# Antibody substitutions against the Staufen DRBM domain

The target is the DRBM domain of maternal effect protein Staufen from Drosophila melanogaster.

Target sequence: HMKEQLLYLSKLLDFEVNFSDYPKGNHNEFLTIVTLSTHPPQICHGVGKSSEESQNDAASNALKILSK

Starting antibody Fv, with each chain numbered sequentially: VH: QVQLQQSGPRLVRPSQTLSLTCAISGDSISSLFELDSWIRQSPSRGLEWLGRTSPPRPWTNYYAVSVKSRITVNPDTSRNQFTLQLNSVTPEDTALYYCARTRYDYLEPERYDYWGQGTLVTVSS VL: QSALTQPASVSGSPGQSITISCTGTSSDVGYDDFVSWYQQHPDKAPKVLLYDVSKRASGVSSRFSGSKSGNTASLTISGLQAEDQADYHCSSFTSSQTWVFGGGTKLTVL

This is the structural model for those sequences.
């Protein structure tokens, strides 16, 4: 659900969110890179056993960066 | 608990700048998931959203079209407050001015609006 | 000249249901699902009732419900009570990243 919260915030605060998913070579291992068009731009990553899980992990990390 | 306390003049002369301050207690102005706004209310125009400032970085300001040539909303992180400046006022700017903070947590479907007490500003000679 | 159109007044008797409309355009009410409703009693600041069309704010009775179709949002108050007598305002986020309000509706409980 962190992905949904990040996307909700991006609409209200007018920045873009881009998710890029990559398999990590093992079954059930995924990497997601998320980029934010904030100023300065932010980039962070997440991991999980599915693309959904890794996207939510990436979004959680993005939200932590934005709260600093 | 979050509280918003307004301060500023109640009488402003035409052509001058209206300046109001909204101090936030019980939360940080830099908190994520908040929209800090100025809204005014008059019998002839009802409620009018004027503008906002919000984190994340950079601080982003948006203003209503009707006032955007004359308005500035500024955060002041050192004093945990945000301000309204409305330039070149006329009697049509006479209104009850509110500051407001909308707090939203998507994962916990609780939403709180916090409003200042209101400041009736009269623009008159 | 509010950006969103609401009826100037509505009335109902205790126990009845009433609905207040809020009509805008594809650039505001029809743009996304960021529509809110506020209740305002005399000499008080507005208080949010609903946000994101149909979600109730903390502490708001389930008697208040909301919906949207196209460019029109609706607030429904069921089981009308004397305490519901107030002004009701809608607001919407716009495609220009601004917010606009309706003109307000005075609800009278008879």
């Amino acid at each position: 659900h962190m992905k949904e919260q990040l996307l909700y915030l991006s609409k209200l605060l007018d920045f873009e969110v881009n998710f890029s998913d990559y398999p990590k070579g093992n079954h059930n291992e995924f990497l997601t890179i998320v980029t934010l068009s904030t100023h300065p731009p932010q980039i962070c990553h997440g991991v999980g056993k599915s693309s959904e899980e890794s996207q939510n992990d990436a979004a959680s990390n993005a939200l932590k960066i934005l709260s600093k | 608990q979050v509280q918003l306390q307004q301060s500023g003049p109640r009488l402003v002369r035409p052509s001058q700048t209206l300046s109001l301050t909204c101090a936030i207690s019980g939360d940080s102005i830099s908190s994520l998931f908040e929209l800090d706004s100025w809204i005014r209310q008059s019998p002839s125009r009802g409620l009018e959203w004027l503008g906002r400032t919000s984190p994340p970085r950079p601080w982003t300001n948006y203003y209503a079209v009707s006032v955007k040539s004359r308005i500035t909303v500024n955060p002041d992180t050192s004093r945990n407050q945000f301000t309204l400046q409305l330039n070149s006022v006329t009697p049509e700017d006479t209104a009850l001015y509110y500051c407001a903070r909308t707090r939203y947590d998507y994962l916990e479907p609780e939403r709180y609006d916090y409003w200042g007490q209101g400041t009736l500003v009269t623009v008159s000679s | 000249q509010s950006a969103l159109t609401q009826p100037a007044s509505v009335s109902g008797s205790p126990g009845q249901s009433i609905t207040i409309s809020c009509t805008g355009t594809s650039s505001d009410v029809g743009y996304d699902d960021f529509v809110s409703w506020y209740q305002q009693h005399p000499d008080k600041a507005p208080k949010v009732l609903l946000y994101d069309v149909s979600k109730r704010a903390s502490g708001v009775s389930s008697r208040f419900s909301g919906s949207k179709s196209g460019n029109t949002a609706s607030l429904t108050i069921s089981g009308l009570q004397a305490e519901d007598q107030a002004d009701y305002h809608c607001s919407s986020f716009t495609s220009s990243q601004t917010w606009v309000f309706g003109g307000g509706t005075k609800l009278t409980v008879l």

All structures and binding effects here are computed predictions, not experimental measurements.

## VH P58G, VH Y106F and VL F93L

Problem: Summarise this candidate's effect on binding.

Solution: Predicted binding is enhanced, making this the working design. Without its hydroxyl, VH F106 in CDR-H3 keeps target Q5 and reaches hydrophobic L63. VL L93 gives up target L12, while VH L35 gains L12 and L13. VH 58 makes no lasting contact either way. No single substitution can take the credit.

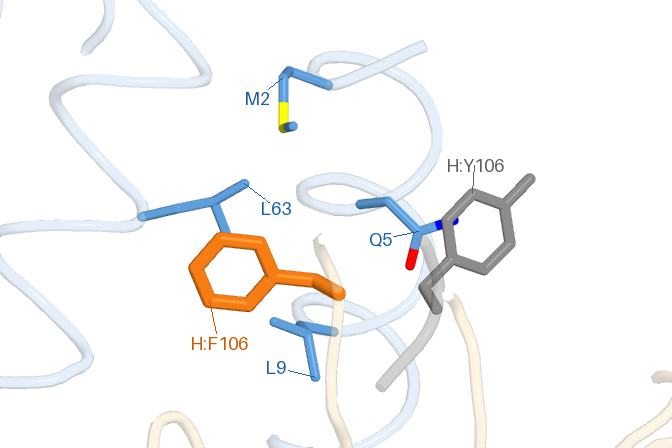
VH Y106F, with the old binder overlaid on the new pose, shows the old side chain in gray, the new in orange, and target M2, Q5, L9 and L63 in blue. Throughout, dashed lines are the polar contacts of just the one model drawn; only those that persist from model to model count as bonds in the text.

## VH F33L

Problem: Could this substitution boost affinity?

Solution: No, it is predicted to reduce binding and is dropped. The smaller CDR-H1 side chain still meets target L9, L13 and L66 and adds S67, but the antibody shifts, and VH R57 loses its hydrogen bond to target K68. The ring may help steady this particular pose.

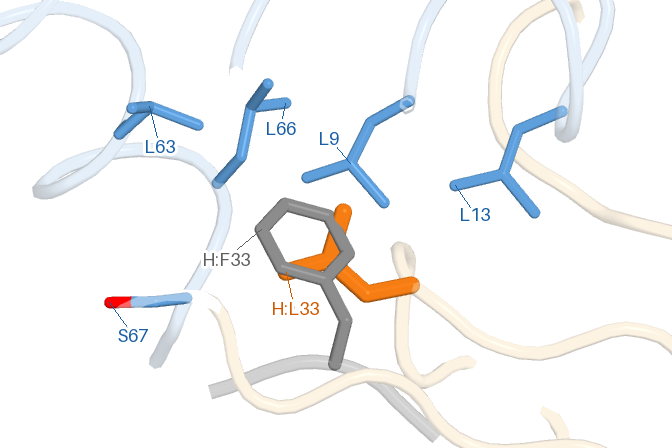
VH F33L beside target L9, L13, L66 and S67.

## VH F106Y and VH R111L

Problem: Should this pair enter affinity maturation?

Solution: No; it undermines modelled binding. VH Y106 trades target Q5 for M2, and VH L111 only grazes target Y8, where arginine had no stable contact. The cost may lie elsewhere: VH L35 leaves target L12 and L13, and VL D52 loses its hydrogen bond to target Y8.

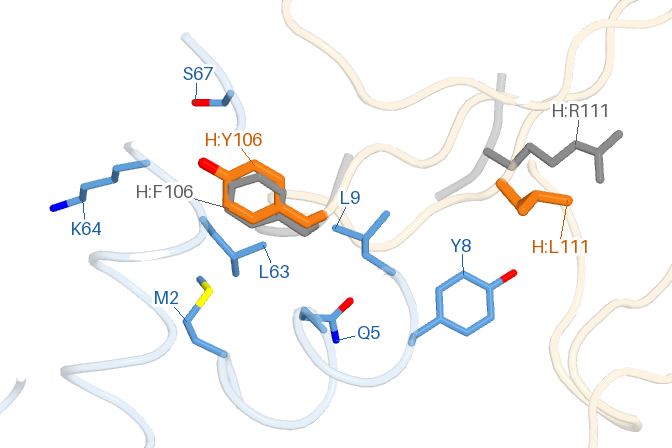
VH F106Y and R111L with target M2, Q5, Y8 and L63.

## VH L107S and VL F34W

Problem: Do these substitutions impair binding?

Solution: Yes, predicted binding is impaired, so neither stays. Small, polar VH S107 loses leucine's contact with target M2. VL W34 in CDR-L1 covers the same target Y8, K11 and L12 as phenylalanine. Lost hydrophobic packing or added bulk could be responsible.

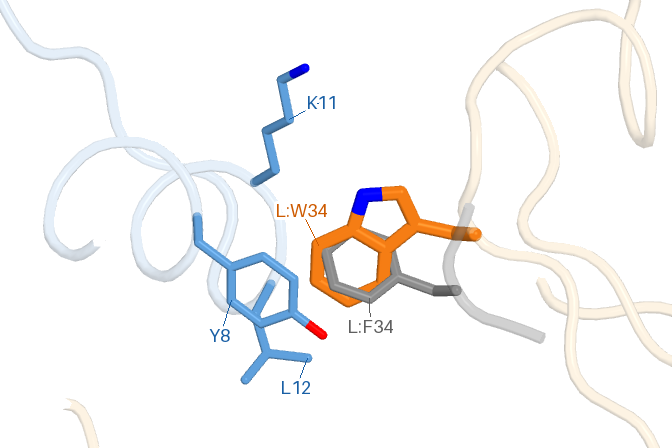
VL F34W against target Y8, K11 and L12.

## VH S31T

Problem: With this swap, does the antibody hold on any differently?

Solution: Not really; computed binding is similar, and the working design stands. Neither serine nor threonine at this CDR-H1 position consistently reaches the target, which probably explains why the extra methyl group matters little.

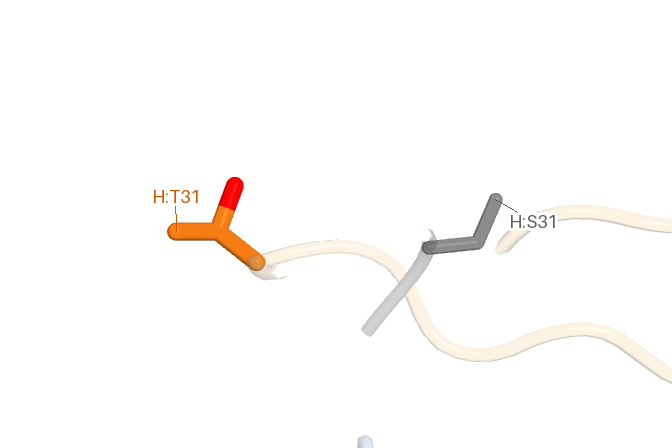
VH S31T, with the old binder overlaid on the new pose and no target residue close enough to draw.

## VH R57Y and VH F106S

Problem: What is this pair's consequence for binding?

Solution: Predicted binding is greatly reduced, and the pair is dropped. In the working design, VH R57 in CDR-H2 hydrogen-bonds to the backbone of target L66 and K68, while VH F106 rests against target Q5 and L63. The candidate cannot be placed reliably, so blaming the loss of either interaction is only inference.

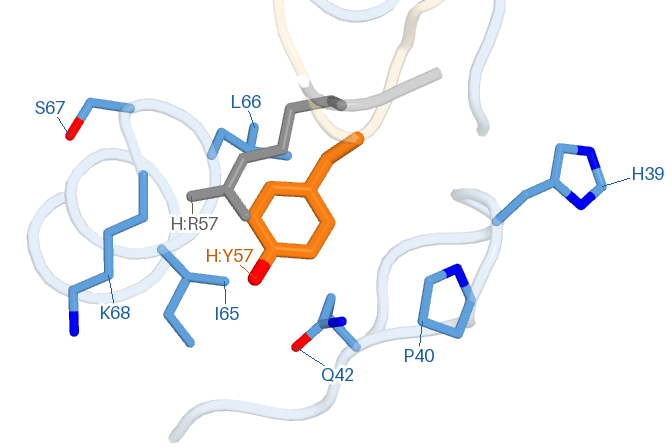
VH R57Y near target H39, L66 and K68.

## VH R57F, VH W59M and VL F34I

Problem: Could these substitutions strengthen binding?

Solution: No, they are expected to weaken it, and none is kept. VH F57 exchanges arginine's hydrogen bonds for packing against target L13 and L66. VH M59 keeps target L13 and T38 but loses F15 and L66, perhaps lacking tryptophan's breadth. VL I34 retains phenylalanine's partners. Their individual effects remain unresolved.

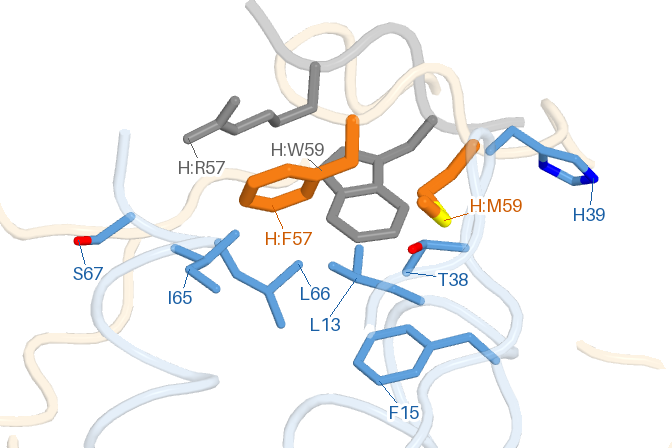
VH R57F and W59M among target L13, F15, T38 and L66.

## VH R52L and VH R57W

Problem: Does this CDR-H2 pair belong in affinity maturation?

Solution: It is optional; predicted binding seems unaffected, so the working design stays. VH L52 loses only glancing contacts with target L12 and L13. VH W57 lies against target L9, L13 and L66, and this hydrophobic packing may offset the lost hydrogen bonds.

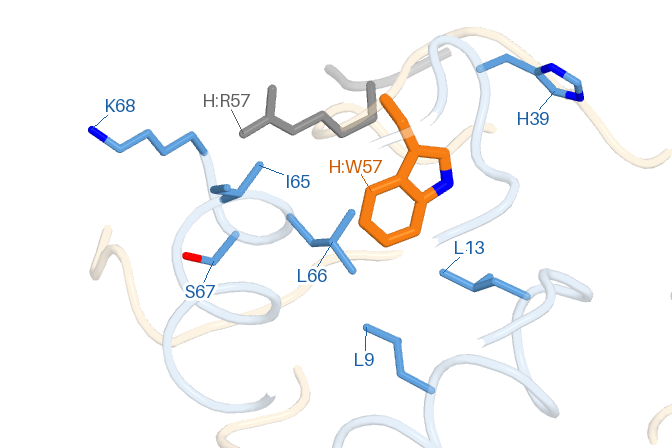
VH R57W with target L9, L13, L66 and K68.

## VH E34A and VH P56I

Problem: Does this candidate impair binding?

Solution: No, it greatly improves predicted binding and becomes the working design. Neither original residue has a lasting contact. In a shifted pose, VH I56 in CDR-H2 nestles among target L13, F15, T38 and L66, and forms a backbone-to-backbone hydrogen bond with target H39. Isoleucine offers this largely hydrophobic patch a branched side chain, and has the backbone NH that proline lacks. VH A34 just brushes target L13, but removing a nearby charge may also help.

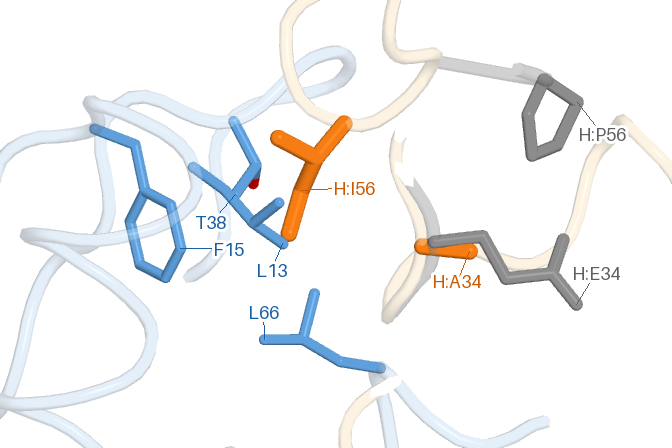
VH P56I and E34A by target L13, F15, T38 and L66, with the old binder overlaid on the new pose.

## VH I56S, VH R111M and VL F34M

Problem: If we swap these in, does the antibody's hold change?

Solution: Yes, its predicted hold is far weaker, so all are dropped. VH S56 hydrogen-bonds to the backbone of target L13 and H39 but loses isoleucine's packing, suggesting that polar bonds cannot replace it. VH M111 also loses the hydrogen bond to target Y8 and contact with L12 that arginine now makes. VL M34 keeps the same partners.

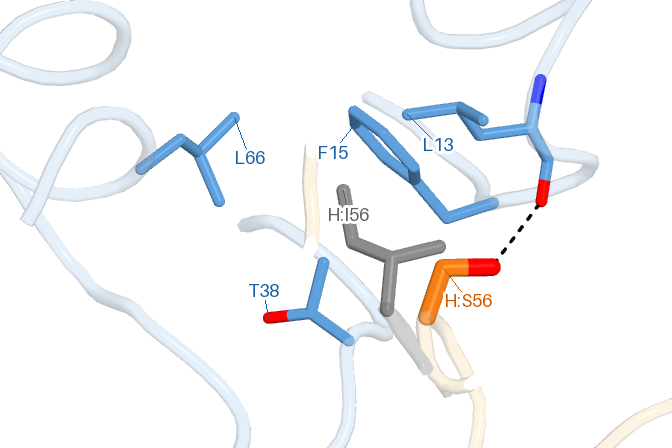
VH I56S facing target L13, F15, T38 and L66.

## VL D32Y and VL D52Y

Problem: Summarise how these tyrosines affect binding.

Solution: Predicted binding is essentially unaltered, and both aspartates stay. VL Y32 makes fuller contact with target K11, while VL Y52 in CDR-L2 still touches target Y8 but loses the hydrogen bond. Gain and loss may cancel.

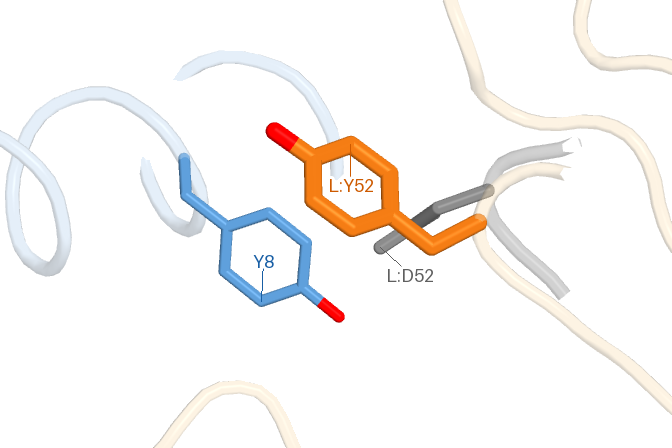
VL D52Y beside target Y8.

## VH F106Y

Problem: Could restoring this tyrosine boost affinity?

Solution: Yes, predicted affinity rises slightly, and the working design adopts it. The ring keeps target L63 and trades M2 for S67, a polar neighbour that may suit its hydroxyl. VL W99 also gains target L12. Earlier comparisons favored candidates with phenylalanine here, but involved other substitutions and a different pose.

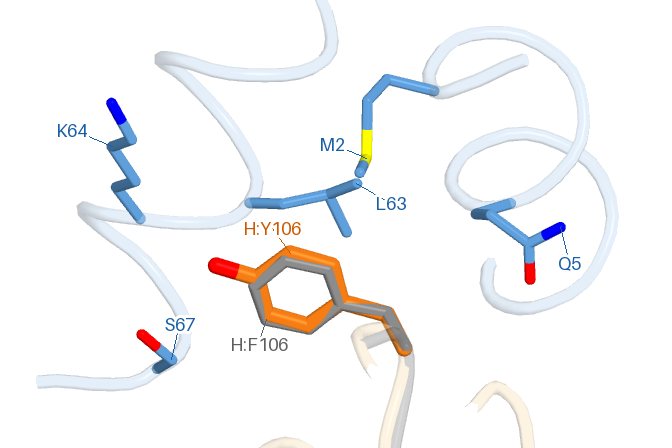
VH F106Y with target M2, L63 and S67.

## VH Y104M and VL Q97K

Problem: Should these go into affinity maturation?

Solution: They are optional; computed binding hardly moves, and neither is kept. VH M104 keeps target L9 and exchanges L12 for L13, so another hydrophobic side chain seems adequate. VL K97 touches target D14 as glutamine does, without forming a salt bridge.

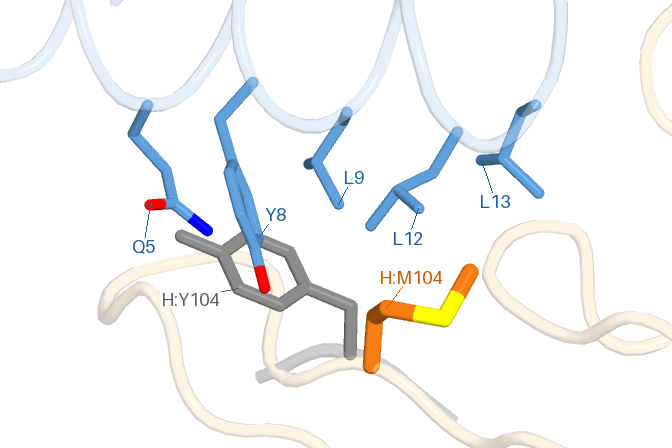
VH Y104M near target L9, L12 and L13.

## VH R111W and VL L93W

Problem: Do these tryptophans impair binding?

Solution: Yes, modelled binding suffers, and both are dropped. VH W111 hydrogen-bonds to target Y8 and touches Y8, L9 and L12, whereas arginine lacks a stable contact in the current working design. VL W93 reaches target L12 instead of grazing K11. These added contacts do not explain the decline.

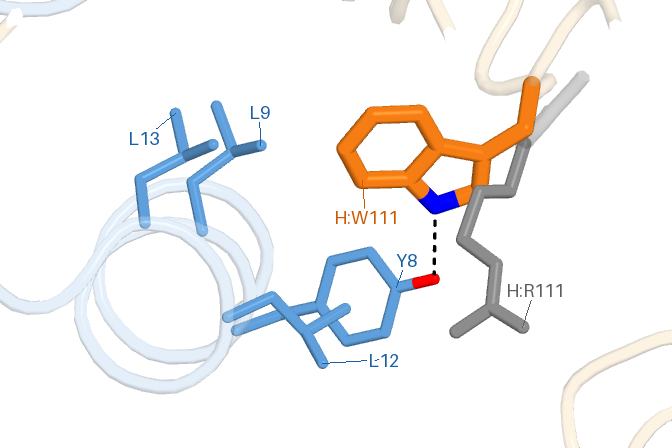
VH R111W against target Y8, L9 and L12.

## VH F33L and VH D113F

Problem: With this pair, does the antibody grip differently?

Solution: Not really; its predicted grip is similar, and the working design stands. VH L33 preserves contacts with target L9, L66 and S67, while VH 113 has no steady partner before or after. Leucine's earlier penalty may depend on the pose, or be masked here by the second substitution.

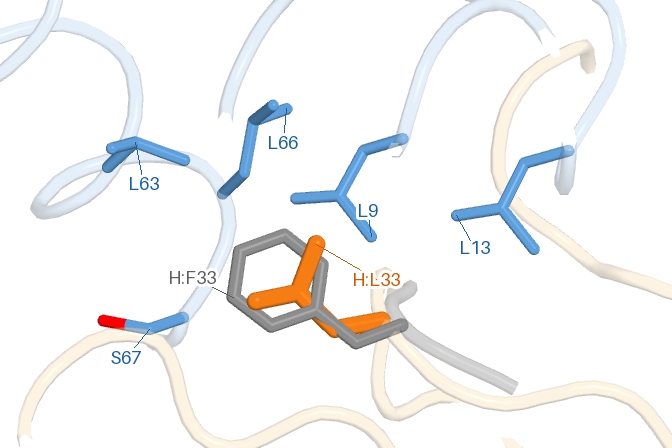
VH F33L alongside target L9, L66 and S67.

## VH L35M and VH P109D

Problem: Describe this pair's consequence for binding.

Solution: Predicted binding is slightly enhanced, and both join the working design. Longer, flexible VH M35 in CDR-H1 spans target L12 and L13, where leucine reaches only L13. VH D109 in CDR-H3 meets polar target Q5 more fully than proline. Either could outweigh the lost salt bridge between VL D32 and target K11.

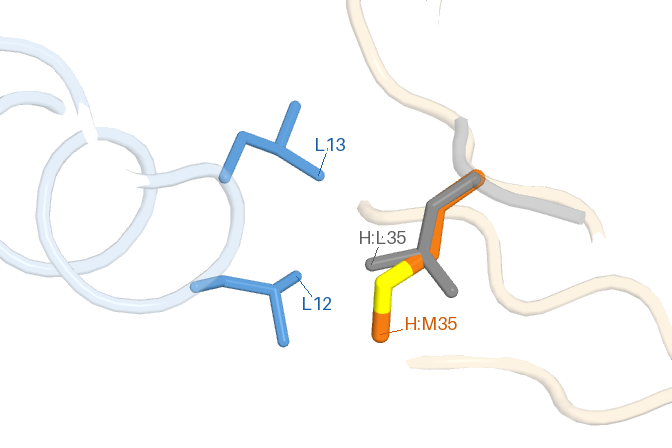
VH L35M against target L12 and L13.

## VH L32Y

Problem: Could this substitution raise affinity?

Solution: No, predicted binding stays about level, so leucine remains. VH Y32 keeps target L66 and adds a hydrogen bond to the backbone of H39. However, VH R57 loses its salt bridge with target D14, possibly cancelling the gain.

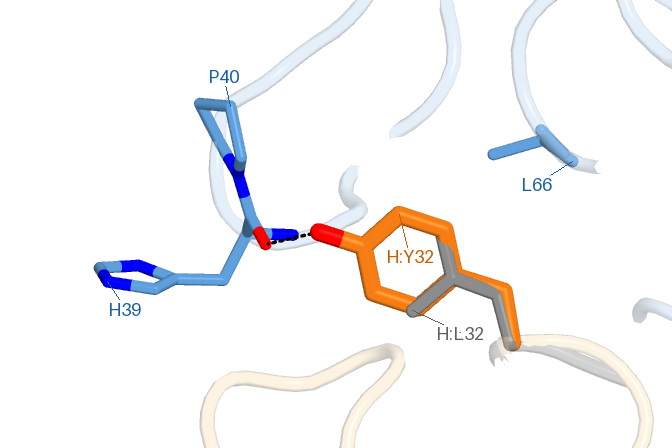
VH L32Y near target H39, P40 and L66.

## What this target wants from a binder

The best design carries VH E34A, L35M, P56I, P58G and P109D with VL F93L, and is predicted to bind far better than the start.

Final sequence: VH: QVQLQQSGPRLVRPSQTLSLTCAISGDSISSLFAMDSWIRQSPSRGLEWLGRTSPIRGWTNYYAVSVKSRITVNPDTSRNQFTLQLNSVTPEDTALYYCARTRYDYLEDERYDYWGQGTLVTVSS VL: QSALTQPASVSGSPGQSITISCTGTSSDVGYDDFVSWYQQHPDKAPKVLLYDVSKRASGVSSRFSGSKSGNTASLTISGLQAEDQADYHCSSLTSSQTWVFGGGTKLTVL

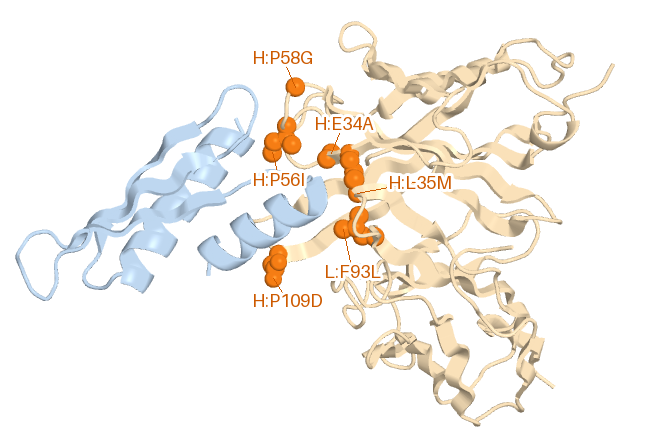
The final complex, with the target pale blue, the antibody pale orange and side chains differing from the start as orange spheres.

The predictions favor hydrophobic cover for the target's helical L9, L12, L13 and L66, supplied by VH L32, F33, M35 and I56. The largest gain pairs a branched hydrophobic residue at VH 56 with a small, uncharged one at VH 34. Rings extend the interface: VH Y106 meets target M2, Q5 and L63, VL F34 meets target Y8, K11 and L12, and VH Y104, where methionine also seems tolerated, meets target Q5, Y8 and L9.

Polar partners complete the modelled site. VH R57 and Y62 hydrogen-bond to target D14, VH R111 and VL D52 to target Y8, and the VH 56 backbone to target H39.

The predictions disfavor candidates with serine at VH 56, 106 or 107, or with replacements for VH W59, VH R111 or VL F34, although none of these changes is tested alone. Extra bulk and additional contacts do not by themselves ensure better predicted binding.